# Substitutions in a minibinder against a GIN domain-containing protein

The target, a GIN domain-containing protein from Candidatus Cryptobacteroides sp.: MESDSFELTMGDNSVLNNLEVQAKGTVKIESAKKANIGSVTVKAKKFEIVASGNSVVTGQIDVDRLSLSSSGSAEVSLTGKVKEAEIESSNSSKTLLTGSGSVLNISGKGSSAEVDASGFAVESSTIDVAGVTAKVAASANLELNLDKNSEVTYSGNPKIGIVKILNSSVLRK

The starting 67-residue minibinder: DVEAELAAVLDENGVNLVRAPRRAREGSYEFEIEYVDPEVLVRVLKELMRILARHRGHLRITVGKAQ

Predicted starting complex, target first:
Amino acid sequence: MESDSFELTMGDNSVLNNLEVQAKGTVKIESAKKANIGSVTVKAKKFEIVASGNSVVTGQIDVDRLSLSSSGSAEVSLTGKVKEAEIESSNSSKTLLTGSGSVLNISGKGSSAEVDASGFAVESSTIDVAGVTAKVAASANLELNLDKNSEVTYSGNPKIGIVKILNSSVLRK
Amino acid sequence: DVEAELAAVLDENGVNLVRAPRRAREGSYEFEIEYVDPEVLVRVLKELMRILARHRGHLRITVGKAQ
Repeated sequence: MESDSFELTMGDNSVLNNLEVQAKGTVKIESAKKANIGSVTVKAKKFEIVASGNSVVTGQIDVDRLSLSSSGSAEVSLTGKVKEAEIESSNSSKTLLTGSGSVLNISGKGSSAEVDASGFAVESSTIDVAGVTAKVAASANLELNLDKNSEVTYSGNPKIGIVKILNSSVLRK
Repeated sequence: DVEAELAAVLDENGVNLVRAPRRAREGSYEFEIEYVDPEVLVRVLKELMRILARHRGHLRITVGKAQ
């Protein structure tokens, strides 16, 4: 038990590499402008990450819950174990999530936002997006609510529930 | 004194504060610092986190201008 919680906000052109954080509760990292956070390792109950501007965040995680929000042209790449992951992707941001978990929910509104979780195996996924390209791997359930030129590529053989598909496409890989 | 320990870490590593450290609430300590060399920054963050873990505190750090 290194600490109860930890918050870090980085902006400008700041760089941070090789930070290891272990907390009993919540770790929050906010990255803005052109900040570059590389090789961060997070072990916690909850990891909250907010990336904006043209910032870059790369990390390895072992958390119960992930709350990831990316916007602007931010790029976030995370690898590890997450029981429940929530990703909000907007604008032209790019998110890569690799590993495994139980639940992955993707939301957001963009013009060219991308979420690649094809290497993140989960049981259930809900995708509620507009203008987002998403890739997911779901073994049991996949719920789709798609609008405004969204594209979802999925693997696995889940039960598929469709709330809405408007001007969007779904492909099985 | 937790505040004195935290301030000493910054001073020993040559890190400039943008404003005086402040206690927010329930053991939360807020620091706004000027950006420093990445190796110094990671060392400082590790030391601050270790101190606050001993005192069951929370660390909030801003590095550079986020807006």

The site lay near the start of the target sequence. The binder's third strand paired with the target strand running from S5 to M10, while its second helix covered the target's hydrophobic F6, L8, V15, L16, L19 and V21.

All structures and binding changes here came from computational prediction, not measurement. Each round altered the best design so far, the incumbent, and was compared with it.

## Round 1: I61V

Variant I61V was predicted to enhance affinity and became the incumbent. On the binder's third strand, valine kept isoleucine's backbone hydrogen bonds to target E7 and T9 and its contact with L8. Binder L41 also reached target M10, and binder R50 reached M1. Valine suits strands and is one carbon smaller, which may have let the surfaces settle together.

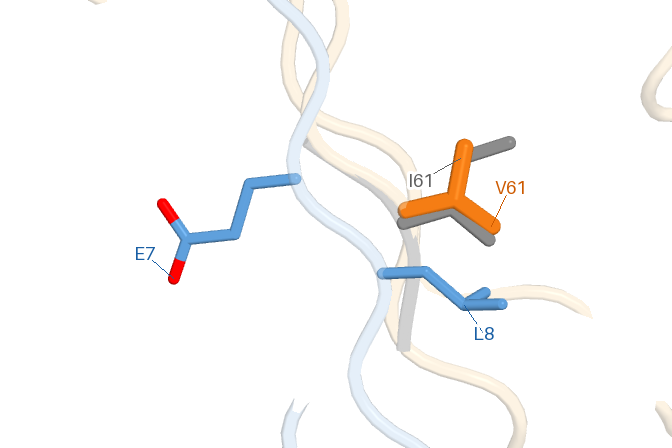
I61V near target E7 and L8, with the old side chain gray, the new one orange and target residues blue. Only one of the repeated predictions is pictured each time, with dashes for its possible hydrogen bonds; only those that persist from model to model count as bonds in the text.

## Round 2: L45D and K46R

With L45D and K46R in place, predicted binding fell sharply, and no reliable complex emerged. In the helix, L45 had rested against target L8, L16 and L19, whereas K46 only grazed N18 and L19. Burying a charge among leucines was the likelier problem, although neither substitution was tested alone.

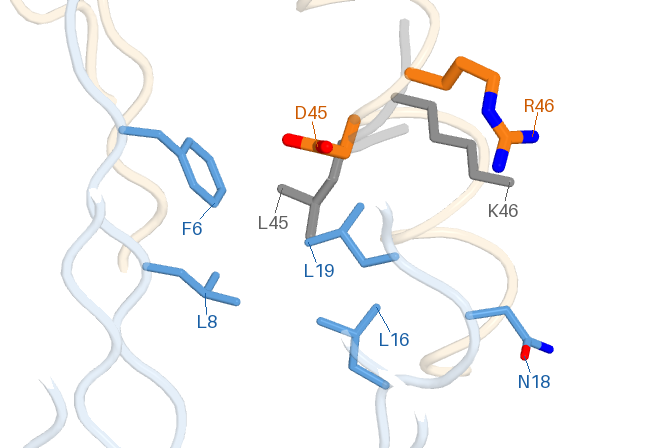
L45D and K46R overlaid on the incumbent's pose, with target F6, L8, L16, N18 and L19.

## Round 3: L41D

L41D appeared to impair binding in the prediction. The helix leucine had touched target M10 and L16, but aspartate found no lasting partner, probably because it is short and prefers water. Binder Y35 lost target S14 and V15, and new backbone hydrogen bonds from binder P38 and V40 to V15 did not compensate.

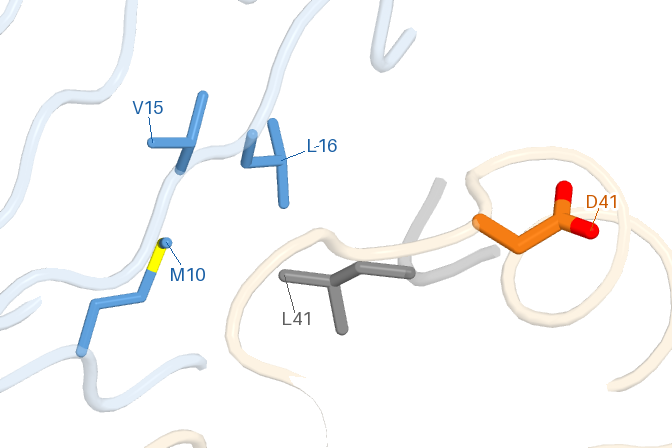
L41D beside target M10, V15 and L16.

## Round 4: M49I and V61Y

What M49I and V61Y did to predicted binding was weaken it greatly, leaving the binder's placement uncertain. M49 had reached from the helix to target F6, L19 and V21, and V61 had met L8. Tyrosine may have crowded the strand, or isoleucine's branch near the backbone may have suited the helix poorly.

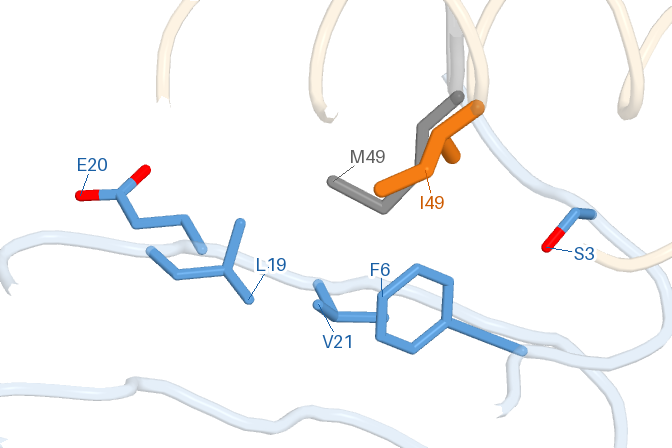
M49I with target S3, F6, L19, E20 and V21.

## Round 5: L59K and V63Q

The variant with L59K and V63Q was predicted to have much lower affinity and could not be placed reliably. These binder strand residues had faced target F6 and M10, respectively. Polar replacements plausibly disrupted that hydrophobic seam, though their separate effects remained unknown.

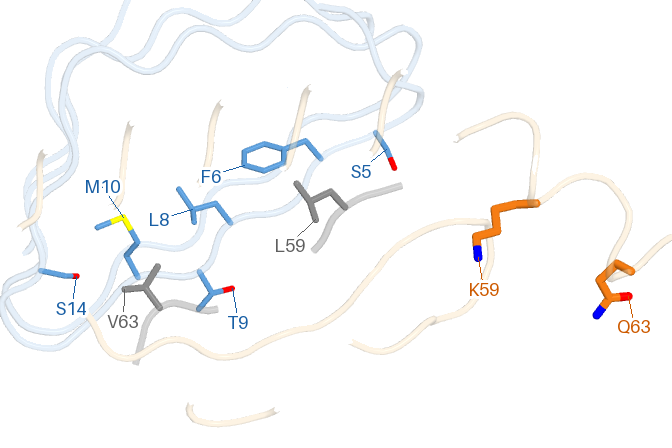
L59K and V63Q superimposed on the incumbent's pose, with target S5, F6, L8, T9, M10 and S14.

## Round 6: R60E

With R60E in place, modelled binding fell. Arginine on the binder strand had formed a salt bridge with target E7. Glutamate still touched E7 but put two negative charges together, a likely source of repulsion. Binder Y35 also lost target V15, and binder L41 lost M10.

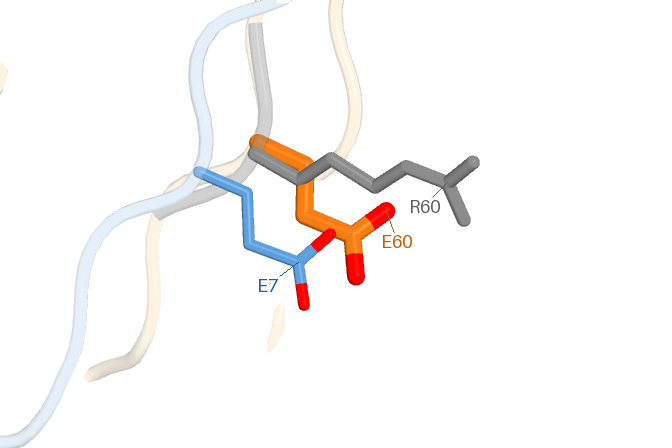
R60E next to target E7.

## Round 7: E26R and K46Q

E26R and K46Q appeared to improve predicted binding, and both were carried forward. Binder loop position 26 had no persistent target contact before or after. In the helix, glutamine settled against target L19, which lysine had only brushed. A neutral side chain may suit that hydrophobic neighbour, but the pair shared the credit.

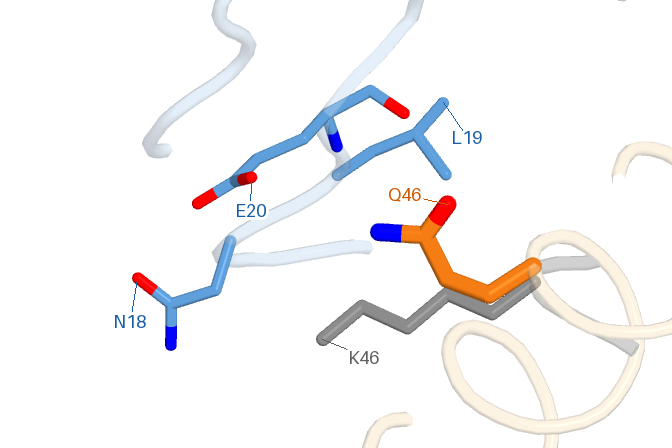
K46Q near target N18, L19 and E20.

## Round 8: M49L

What M49L did to computed binding was strengthen it, producing a new incumbent. Leucine kept methionine's contacts with target F6 and V21 but lost L19, while binder G57 gained a backbone hydrogen bond to target D4. Leucine favors helices and is less flexible than methionine, so it may have held this hydrophobic patch more steadily.

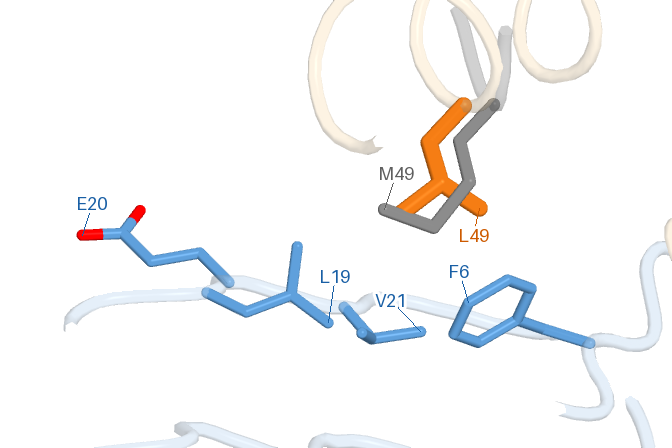
M49L with target F6, L19, E20 and V21.

## Round 9: V61L

Variant V61L was predicted to lower affinity. Leucine preserved the strand pairing and the contact with target L8, yet binder L41 lost target M10 and binder L45 lost L8. Together with round 1, this suggested that a side chain larger than valine here held the neighbouring helix away from the target.

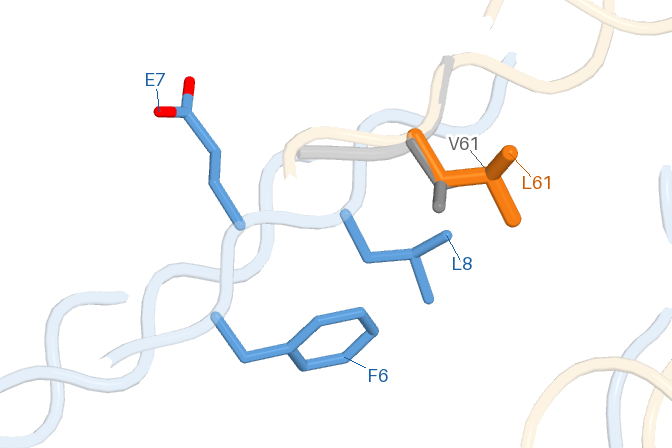
V61L beside target F6, E7 and L8.

## Round 10: P38E

With P38E in place, predicted binding stayed about level, and the incumbent was retained. Near the start of the binder's helix, glutamate kept proline's contact with target V15 and added a hydrogen bond to N17. Binder Q46 lost target L19, however, which may have offset the gain.

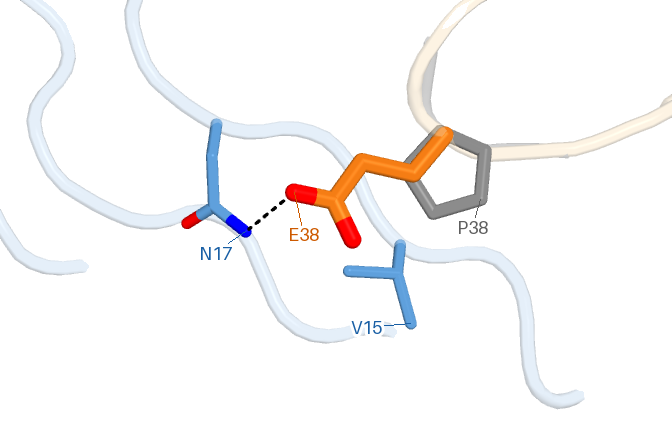
P38E near target V15 and N17.

## Round 11: R22H, G27R and G57I

R22H, G27R and G57I appeared to improve modelled binding, and all three entered the incumbent. Position 22, on the binder's first strand, made no regular target contact either way. In the binder's loops, R27 gained a salt bridge to target E2 where glycine had been idle, while I57 kept glycine's backbone pairing with S5 but lost its bond to D4.

Binder L52 now met target D4 and F6, and binder L49 reached L19. The charge pair and the fuller helix contact were both plausible contributors, but no substitution was isolated.

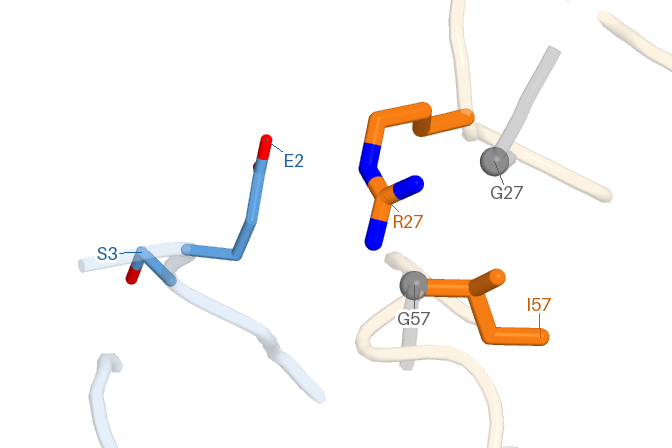
G27R and G57I with target E2 and S3.

## Round 12: V42K, L52F and H58K

What V42K, L52F and H58K did to predicted binding was weaken it. In the helix, K42 gave up valine's contacts with target L16 and L19 for polar N18, and F52 lost leucine's hold on D4 and F6. On the strand, K58 still touched target S5 but lost histidine's hydrogen bond to it and the contact with D4. Salt bridges from binder R27 to target E2 and binder R56 to D4 also vanished, so no single cause stood out.

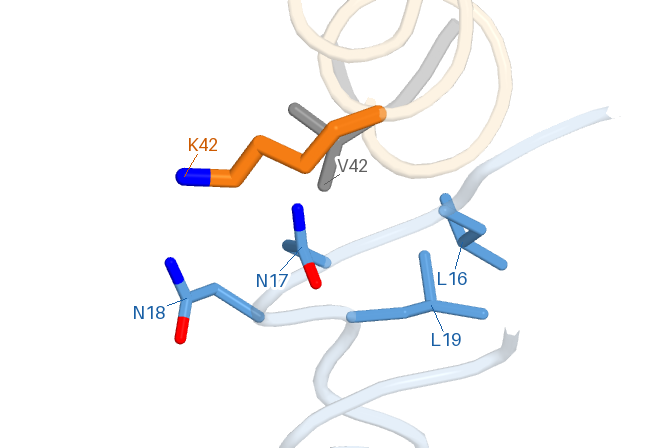
V42K near target L16, N17, N18 and L19.

## Round 13: L52F and H58K

The variant with L52F and H58K was predicted to lower affinity, so V42K was not needed for a decline. Again F52 disengaged from the target, K58 lacked the hydrogen bond to target S5, and binder R27 lost target E2. The aromatic ring may have fitted poorly where leucine sat, but the loss of histidine could equally have mattered.

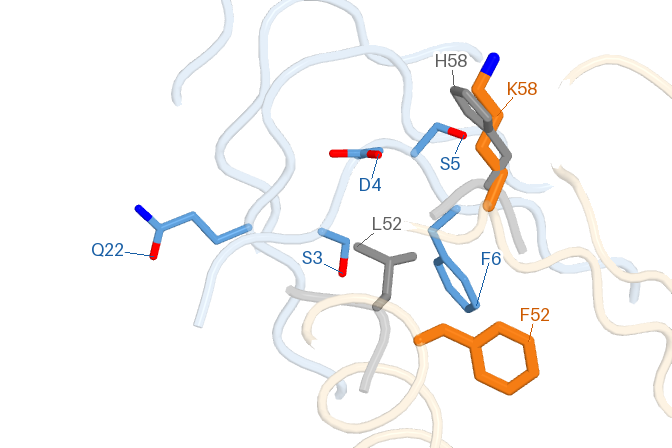
L52F and H58K with target S3, D4, S5, F6 and Q22.

## Round 14: L41F, L49A and R60L

With L41F, L49A and R60L in place, computed binding fell steeply. F41 kept target L16 and added M10, and L60 still touched E7. A49, however, lost target F6, L19 and V21 and met only M1, while binder L45 lost L8. Uncovering that hydrophobic patch seemed the likeliest cause, though the other substitutions could have contributed.

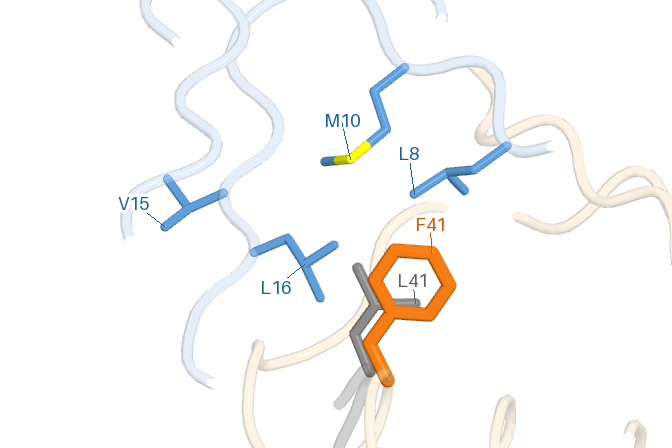
L41F beside target L8, M10, V15 and L16.

## Round 15: L52A

L52A appeared to impair predicted binding severely. Leucine, late in the binder's helix, had lain against target D4 and F6, whereas alanine merely skimmed S3. Binder R27 lost its salt bridge to target E2, and binder L49 lost L19. Since phenylalanine had also missed F6, this position probably needed leucine's shape as well as its reach.

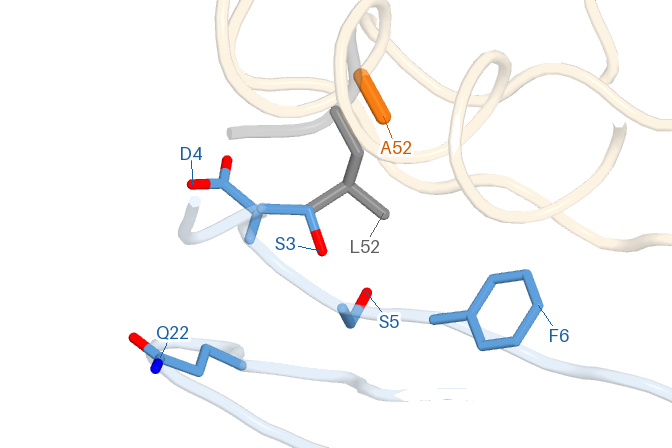
L52A with target S3, D4, S5, F6 and Q22.

## Round 16: Q46N, L49E and V61A

What Q46N, L49E and V61A did to modelled binding was weaken it greatly. Q46 had touched target L19 and hydrogen-bonded to the backbone of E20, but the shorter asparagine only grazed M1 and L19. Charged E49 left target F6, L19 and V21 for M1, and A61 kept the strand pairing but no longer reached L8. Each loss could have contributed.

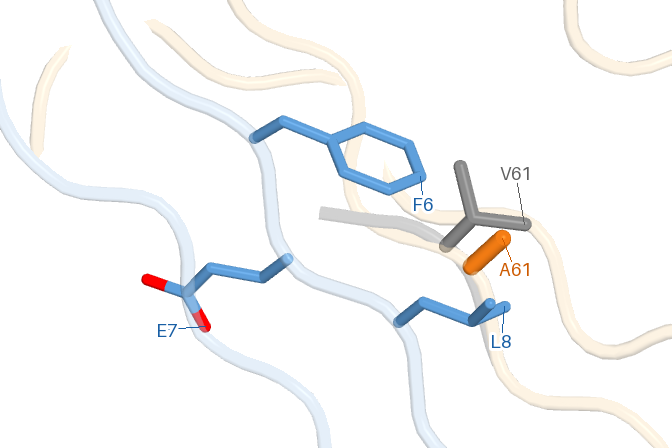
V61A near target F6, E7 and L8.

## Round 17: V42F

Variant V42F was predicted to roughly preserve affinity and was not adopted. Phenylalanine kept valine's contact with target L19 and exchanged L16 for N18. This helix position apparently had room for a ring but gained nothing from it.

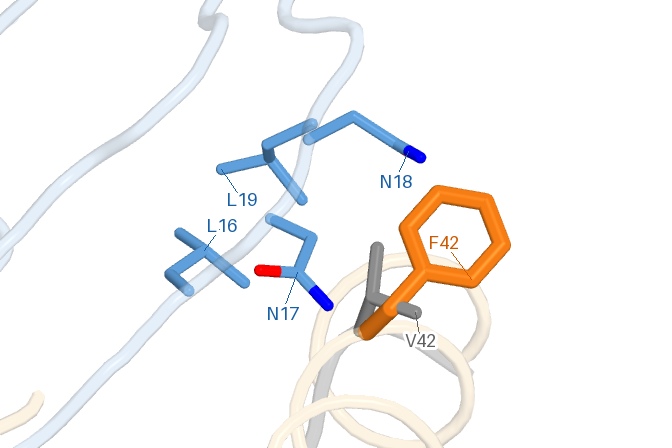
V42F with target L16, N17, N18 and L19.

## Round 18: R60W, V61I and V63I

With R60W, V61I and V63I in place, predicted binding fell. Along the binder strand, W60 still touched target E7, I61 kept valine's contacts, and I63 added L8 alongside M10, but binder L59 lost target F6. Extra bulk may have unsettled the strand, consistent with round 1, although these substitutions were not separated here.

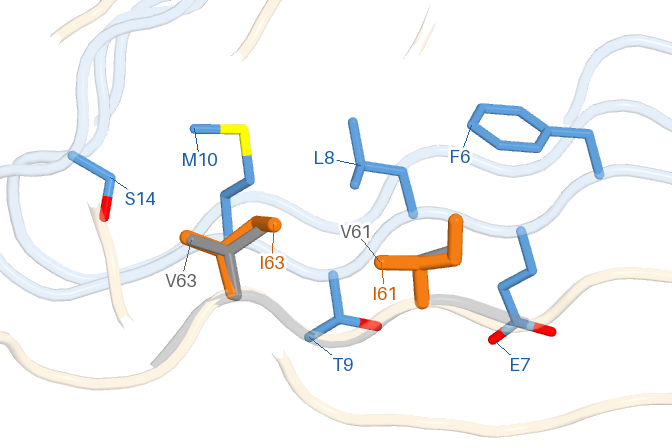
V61I and V63I beside target F6, E7, L8, T9, M10 and S14.

## The final design

The best design was the incumbent from round 11: DVEAELAAVLDENGVNLVRAPHRARRRSYEFEIEYVDPEVLVRVLQELLRILARHRIHLRVTVGKAQ

It carried R22H, E26R, G27R, K46Q, M49L, G57I and I61V. Its interface was modelled with confidence, and its predicted binding was far better than the starting design's.

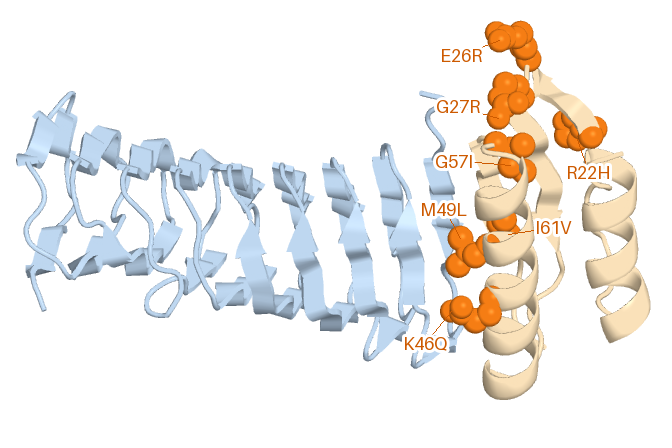
The final complex, with the target pale blue, the binder pale orange and side chains that differ from the start shown as orange spheres.

## What this target wants from a binder

The predictions favored a binder strand paired with the backbone of target S5, E7 and T9, with binder L59, V61 and V63 facing target F6, L8 and M10. At position 61, valine beat both isoleucine and leucine.

They also favored leucines at binder helix positions 41, 45, 49 and 52, covering target L16, L8, L19, V21 and F6. Single substitutions supported this at 41, 49 and 52, while the evidence at 45 was indirect. Position 42 accepted valine or phenylalanine, and 38 accepted proline or glutamate.

Around that core, the favored design placed arginines at 27, 56 and 60 near the target's acidic E2, D4 and E7, with binder Q46 and H58 hydrogen-bonding to target E20 and S5. Only position 60 among these was tested alone, and its salt bridge was absent from the final model.

The predictions argued against charges on the hydrophobic face, glutamate opposite target E7, extra bulk at binder position 61, and helix side chains too short to reach target F6.